# Minibinder mutations against a Saprospiraceae DUF3805 domain-containing protein

Target sequence: MRNYKSTHIQYQIPKDYLNKVNIVSTMPTLVIIAEQSPEQNLFLHKILASVQLVDQQNTSIEILKKDQVLNFNLLNLKSTQEIIAFGIEPNQFMLNGFELKHHIYEFEGLKWLFCYEIQTYQTDETKKRQLWNALKALKQLK

Starting binder: MREYIESLTFKEIYEIIILIVPAKYNPGDEEAQAVKNKFSEDDIERLGELAFEYLDEEDEEEENQ

Here is the predicted structure of the unmutated complex.
């Protein structure tokens, strides 16, 4: 594990990239995903719907490519209350200390949930159940 | 109500959820409010649980066919 602020040059060489992503979201929930197939995207939408998250109604879904970094200070998240990331490393958000999958972190007025890549949930029943419990907790469902 | 909910397919559950969600975020949507008011909070949670369970079964079925 590396702390981005404390491990830049001394511990880990940052990815060499010039493409900073500017994400604008007015939705209460922002979902950030790795590049995925259309079938995996459909599976994602079904998972989100199970906890009442519906794309373009209360949820914005954005892609963050492997070579992209999302600078938190450049996000335009006026109405967003939570971020759910599937298959995205915390260092792609320039964050550290967010080691646990399916754990709800609170940081900078947002709730953060880091999940495995979507295809993990197609084959691993244990991780799928863990995701269900985490999503219920995030949305405060009983 | 539970017997009704337990008999639904994933597609039917998904369609109900899509109708209910606008009621939460658009309080002036009278149609969405009318649909949402037919379901208790427990019913809505059960709909989500069933959708999640059927997601597994539907994926497995689709893959096998």
């Amino acid at each position: 594990m590396r702390n981005y602020k404390s491990t830049h040059i001394q511990y880990q060489i940052p990815k060499d990239y010039l493409n900073k992503v500017n994400i604008v979201s007015t939705m209460p929930t922002l979902v950030i995903i790795a590049e995925q197939s259309p079938e995996q995207n459909l599976f994602l939408h079904k998972i989100l719907a199970s906890v009442q998250l519906v794309d373009q109604q209360n949820t914005s879904i954005e892609i963050l490519k492997k070579d992209q970094v999302l600078n938190f200070n450049l996000l335009n998240l006026k109405s967003t209350q939570e971020i759910i990331a599937f298959g995205i490393e915390p260092n792609q958000f320039m964050l550290n200390g967010f080691e646990l999958k399916h754990h709800i972190y609170e940081f900078e007025g947002l709730k953060w949930l880091f999940c495995y890549e979507i295809q993990t949930y197609q084959t691993d029943e244990t991780k799928k159940r863990q995701l269900w419990n985490a999503l219920k907790a995030l949305k405060q469902l009983k | 109500m539970r017997e009704y909910i337990e008999s639904l397919t994933f597609k039917e559950i998904y369609e109900i959820i899509i109708l209910i969600v606008p009621a939460k975020y658009n309080p002036g949507d009278e149609e969405a409010q009318a649909v949402k008011n037919k379901f208790s909070e427990d019913d809505i949670e059960r709909l989500g649980e069933l959708a999640f369970e059927y997601l597994d079964e539907e994926d497995e079925e689709e893959e096998n066919q």

All structures and binding effects described here, however plausible, were predicted rather than measured.

Trial 1. The binder was mutated from K to L at position 11, a helix 2 site with no stable target contact. Predicted binding was steady. Leucine made no lasting contact either, which probably explains the result, and the starting design remained the reference.

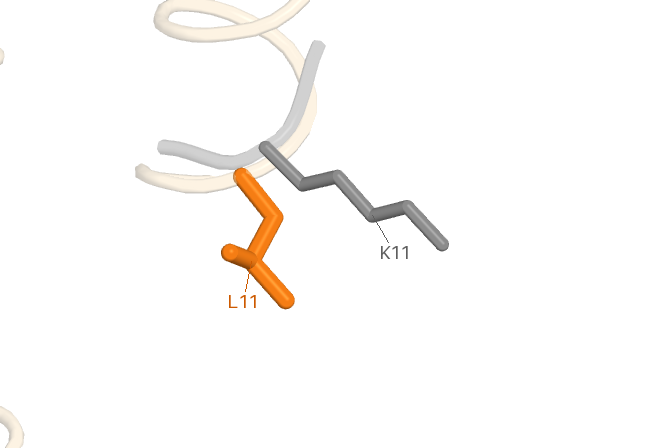
K to L at position 11, with the old side chain gray and the new one orange; target residues, otherwise blue, are too distant to be drawn. These views use one predicted model apiece and draw its polar contacts as dashes; some don't hold up in repeat predictions, and the text doesn't count them.

Trial 2. The mutations were Y to E at position 25 in helix 2 and A to L at position 51 in helix 4. The old residues touched target N58 and S50, respectively. The modelled complex seemed more tightly bound, and this design became the reference. E25 added a hydrogen bond to target N58, L51 reached target A49 as well as S50, and binder K24 gained a hydrogen bond to target Q52. Either better polar pairing or fuller packing could have been responsible.

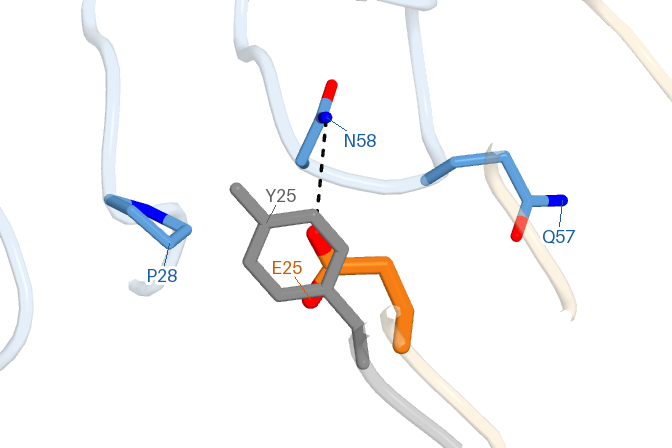
Y to E at position 25, with target P28, Q57 and N58.

Trial 3. D to F at position 56 replaced a loop residue that formed a salt bridge with target K128 but lay near the like-charged target E125. In predicted binding, this was neither a gain nor a loss, and the reference stood. Phenylalanine rested against target I47, Y121 and K128, so new packing and relief of repulsion may have offset the lost salt bridge.

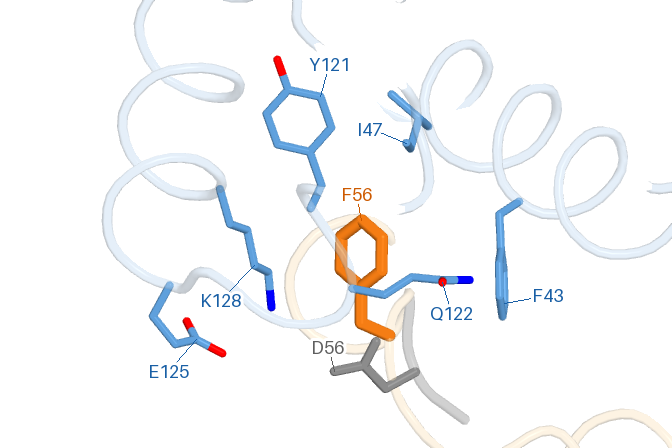
D to F at position 56, with target I47, Y121, E125 and K128.

Trial 4. Helix 2 received I to V at position 17 and K to M at position 24. I17 had touched target A49, and K24 had hydrogen-bonded to target Q52. With both in place, the binder was predicted to underperform the reference, which was kept. Both new residues lay against target Q52, and losing the hydrogen bond or the A49 contact was the likely cost.

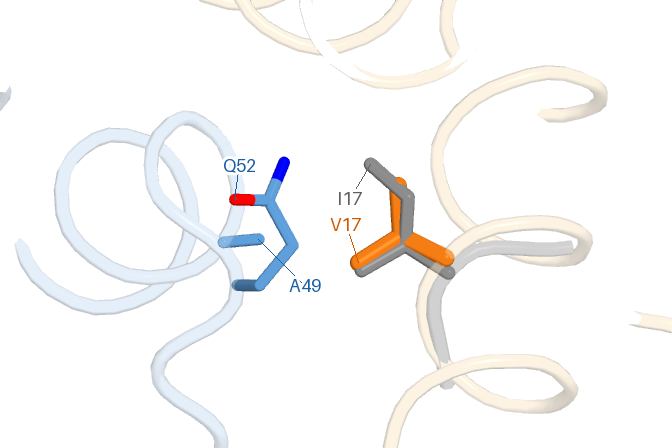
I to V at position 17, with target A49 and Q52.

Trial 5. This trial combined Y to W at position 14, K to T at position 24 and F to V at position 52. Y14 had touched target A49, K24 had bonded to target Q52, and F52 in helix 4 had sat among target I47, S50, K128 and W132. The computed verdict was strongly detrimental, and the variant was dropped. No reliable binding arrangement emerged. Valine may have been too small to replace the ring, though its effect was not isolated.

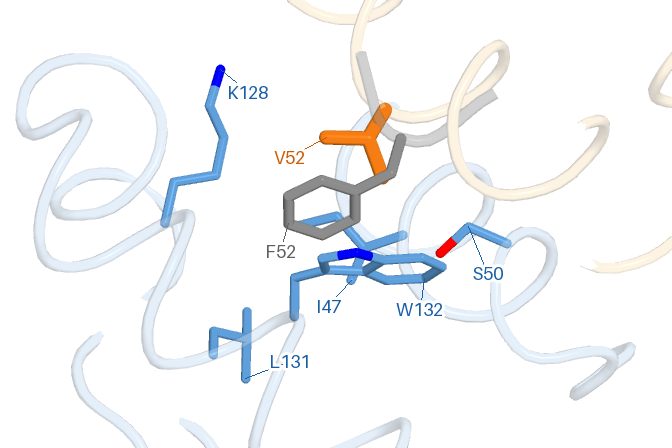
F to V at position 52, with target I47, S50, K128, L131 and W132.

Trial 6. I to F at position 44 in helix 4 was tried with L to I at loop position 55. I44 had contacted target Q52, and L55 target F43, K46 and I47. Binding dropped in the model, so the reference stayed. F44 only grazed target Q52, while I55 kept leucine's partners. Poorer fit of the ring or of the β-branched isoleucine may have outweighed new salt bridges to target R129 and K136.

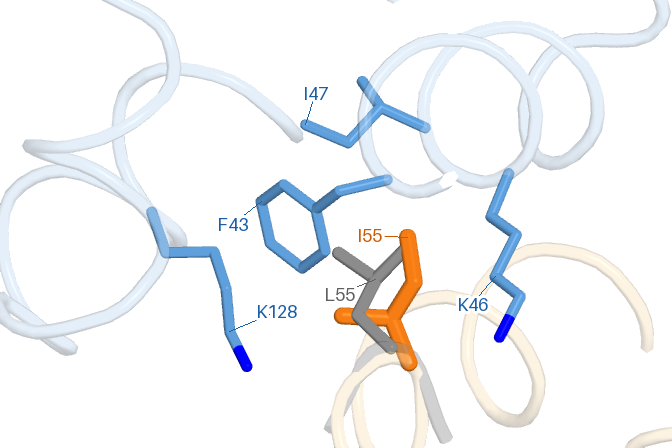
L to I at position 55, with target F43, K46, I47 and K128.

Trial 7. The mutations were E to D at position 25, E to A at position 49 and F to I at position 52. E25 had hydrogen-bonded to target N58, while E49 and F52 both touched target W132. Predicted binding was far lower, and none was kept. The binder could not be placed with confidence. Reduced packing around target W132 was a possible cause, as was aspartate's shorter reach.

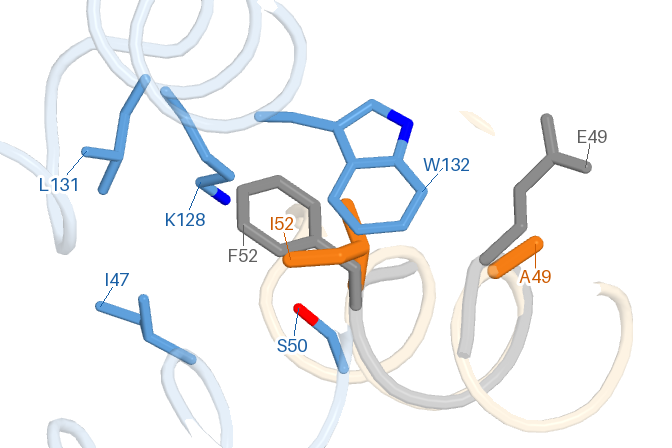
F to I at position 52 and E to A at position 49, with target I47, S50, K128, L131 and W132.

Trial 8. F to H at position 52 alone altered the ring lying between target I47, S50, K128 and W132. The modelled complex seemed much more loosely bound, and the reference was retained. No dependable contacts could be read. Histidine is aromatic but smaller and more polar, which suggested that this site needed hydrophobic bulk.

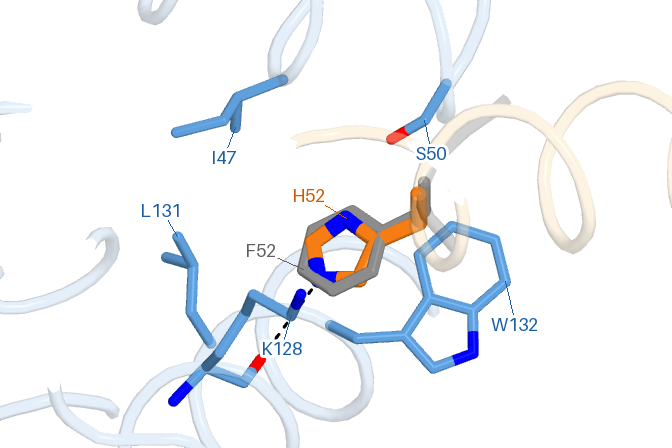
F to H at position 52, with target I47, S50, K128, L131 and W132.

Trial 9. V to L at position 21 in helix 2 accompanied I to H at position 44. Both old residues touched target Q52, and V21 also met target V54. In predicted binding, the pair was a large step backward and was discarded. The binder's placement was uncertain. Leucine might have crowded the site, or histidine might have packed poorly.

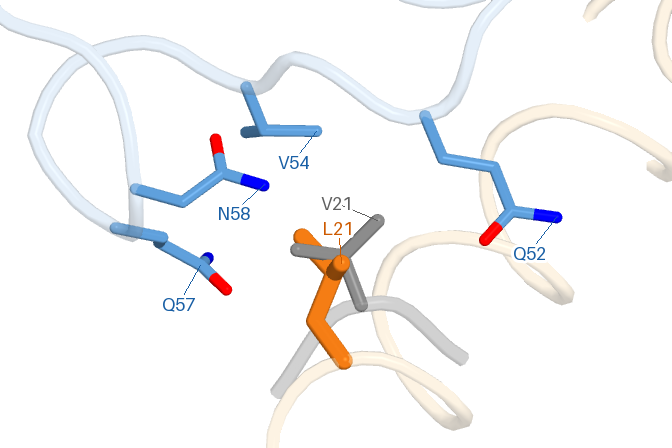
V to L at position 21, with target Q52, V54, Q57 and N58.

Trial 10. The binder received E to Q at position 45, E to P at position 49 and L to V at position 55. E45 had touched target L141 and hydrogen-bonded to the target K142 backbone. E49 had met target W132, and L55 target F43, K46 and I47. The variant was predicted to fall far short of the reference and was set aside. It had no trustworthy bound structure, but proline could plausibly have distorted helix 4.

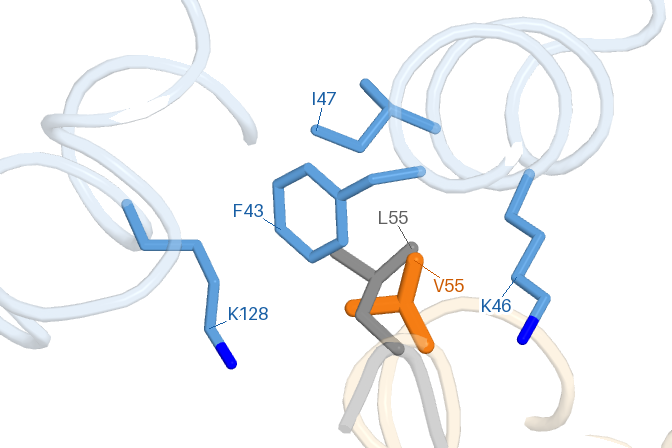
L to V at position 55, with target F43, K46, I47 and K128.

Trial 11. Helix 4 received E to W at position 45 and G to E at position 48. E45 had engaged target L141 and K142, while G48 only brushed target S50 and W132. The computed verdict was severely detrimental, leaving the reference unchanged. The model found no convincing fit. Glycine may have allowed a close approach that glutamate blocked, although the bulky tryptophan could also have interfered.

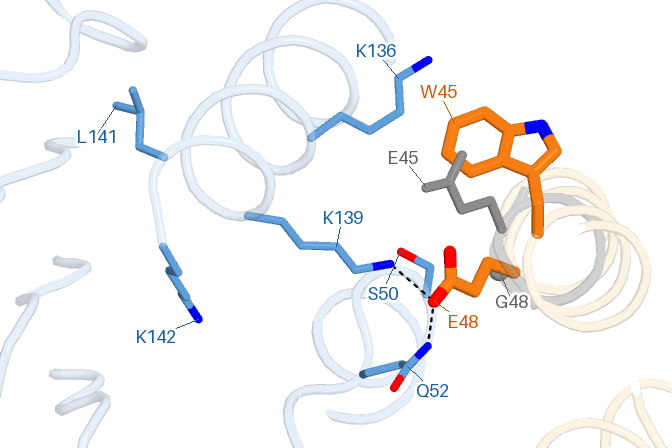
G to E at position 48 and E to W at position 45, with target S50, Q52, K136, L141 and K142.

Trial 12. Y to L at position 14, E to D at position 49 and L to V at position 55 were tried together. Y14 had touched target A49, E49 target W132, and L55 target F43, K46 and I47. Modelled binding fell, and the reference stood. L14 scarcely reached target A49, and V55 lost target I47. Thinner packing probably outweighed a new salt bridge from D49 to target K136.

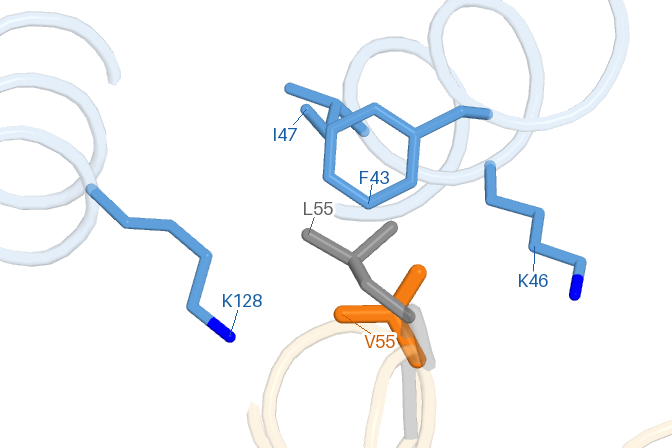
L to V at position 55, with target F43, K46, I47 and K128.

Trial 13. The mutations were E to P at position 45, which had contacted target L141 and K142, and F to M at position 52, beside target I47, S50, K128 and W132. Predicted binding was lower, and neither was kept. Methionine retained the ring's partners, whereas proline made no stable contact. The cost could have come from those lost contacts, helix strain or methionine's flexibility.

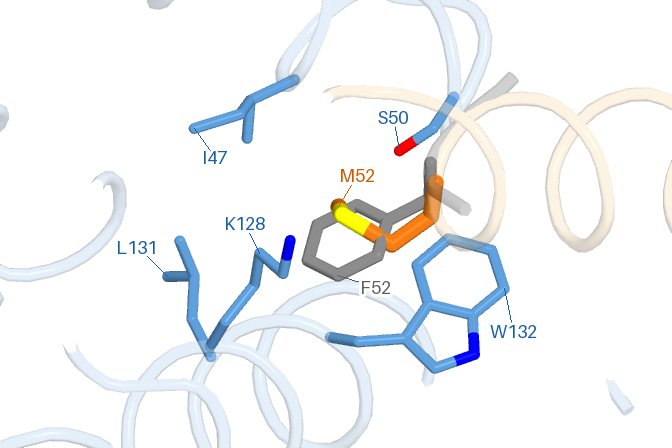
F to M at position 52, with target I47, S50, K128, L131 and W132.

Trial 14. R to Y at position 46 changed a helix 4 residue with no lasting target contact. The modelled complex seemed more tightly bound, and the variant became the reference. Tyrosine also stayed off the target. Binder F52 gained a contact with target L131, but the contacts did not explain how the mutation helped.

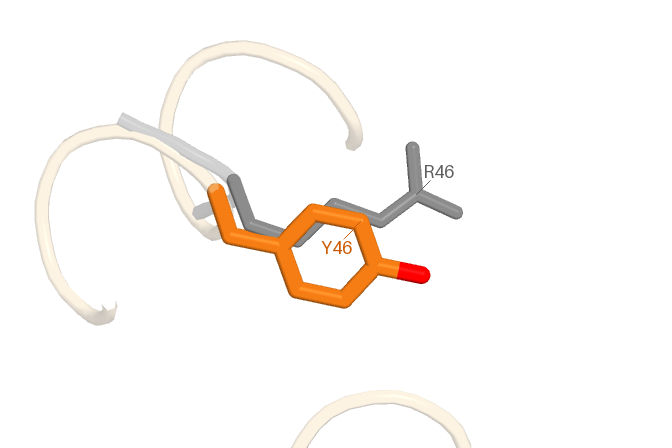
R to Y at position 46, with no target residue near enough to be drawn.

Trial 15. F to S at position 10 in helix 2 was paired with L to A at position 55. F10 had leaned on target K46, and L55 on target F43, K46, I47 and K128. In predicted binding, this was an improvement, and both mutations entered the reference. S10 hydrogen-bonded to target K46, A55 kept all of leucine's partners except K128, and binder F52 gained a backbone hydrogen bond with that lysine. The smaller side chains may have let the binder settle closer.

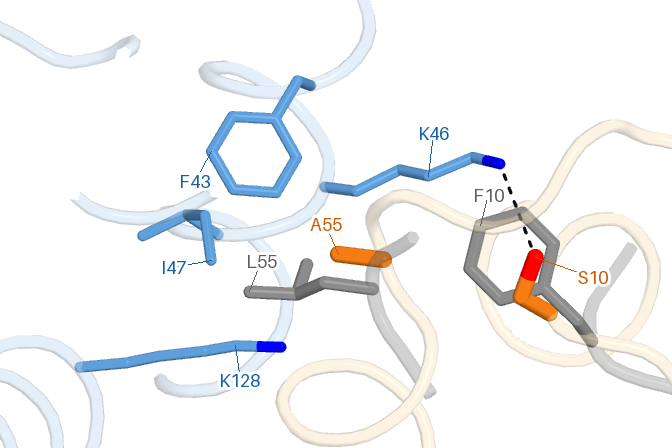
L to A at position 55 and F to S at position 10, with target F43, K46, I47 and K128.

Trial 16. This trial combined K to L at position 11, P to R at position 22 in helix 2 and D to F at position 56. In the reference, K11 grazed target K46, P22 touched target Q57, and D56 touched target F43. The variant was predicted to outbind the reference and replaced it. L11 remained peripheral, R22 added a backbone hydrogen bond with target Q57, and F56 nestled among target F43, I47, I118, Y121, Q122 and K128. Unlike in trial 3, D56 had no salt bridge to lose, which may have favored the ring, though no mutation could be credited alone.

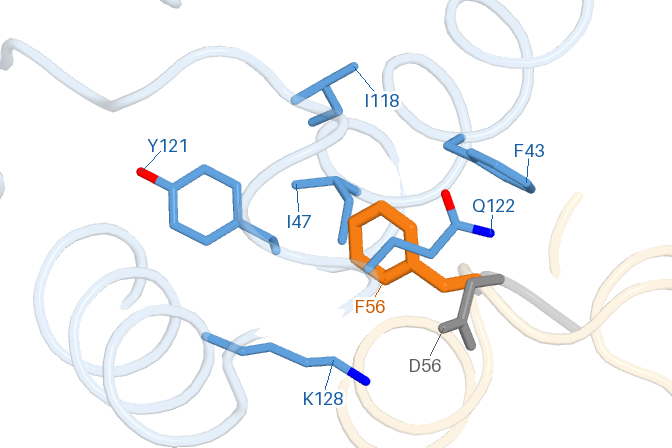
D to F at position 56, with target F43, I47, I118, Y121, Q122 and K128.

The trial 16 design was the best overall, with a confidently modelled interface and far better predicted binding than the start. It carried S10, L11, R22, E25, Y46, L51, A55 and F56.

Final binder: MREYIESLTSLEIYEIIILIVRAKENPGDEEAQAVKNKFSEDDIEYLGELLFEYAFEEDEEEENQ

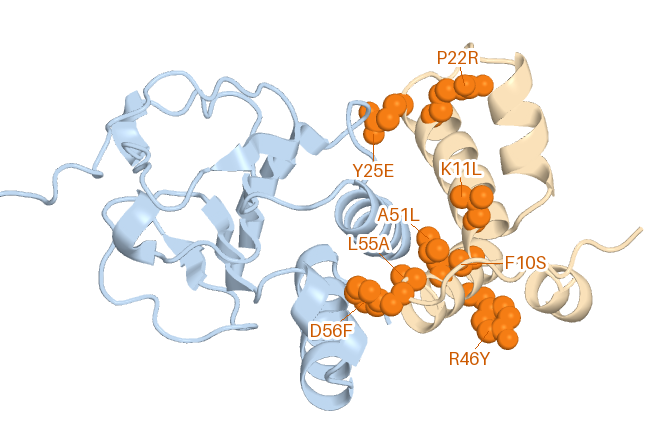
The final complex, with the target pale blue, the binder pale orange and side chains that differ from the start as orange spheres.

Overall, the predictions favored a hydrophobic ring at binder position 52, against target I47, L131 and W132. Every variant that replaced F52 fared worse. Nearby, the favored combination was L51, a small A55 and an aromatic F56. Binder Y14, I17, V21 and I44 supplied packing around target A49, Q52 and V54, while polar S10, R22 and K24 made hydrogen bonds with target K46, Q57 and Q52, respectively. Binder Y46 helped without steady contact. The predictions disfavored histidine at binder position 52 and, less certainly because these came with other mutations, β-branched residues at 52 or 55, proline in helix 4, rings at 44 and larger side chains at 21 or 48.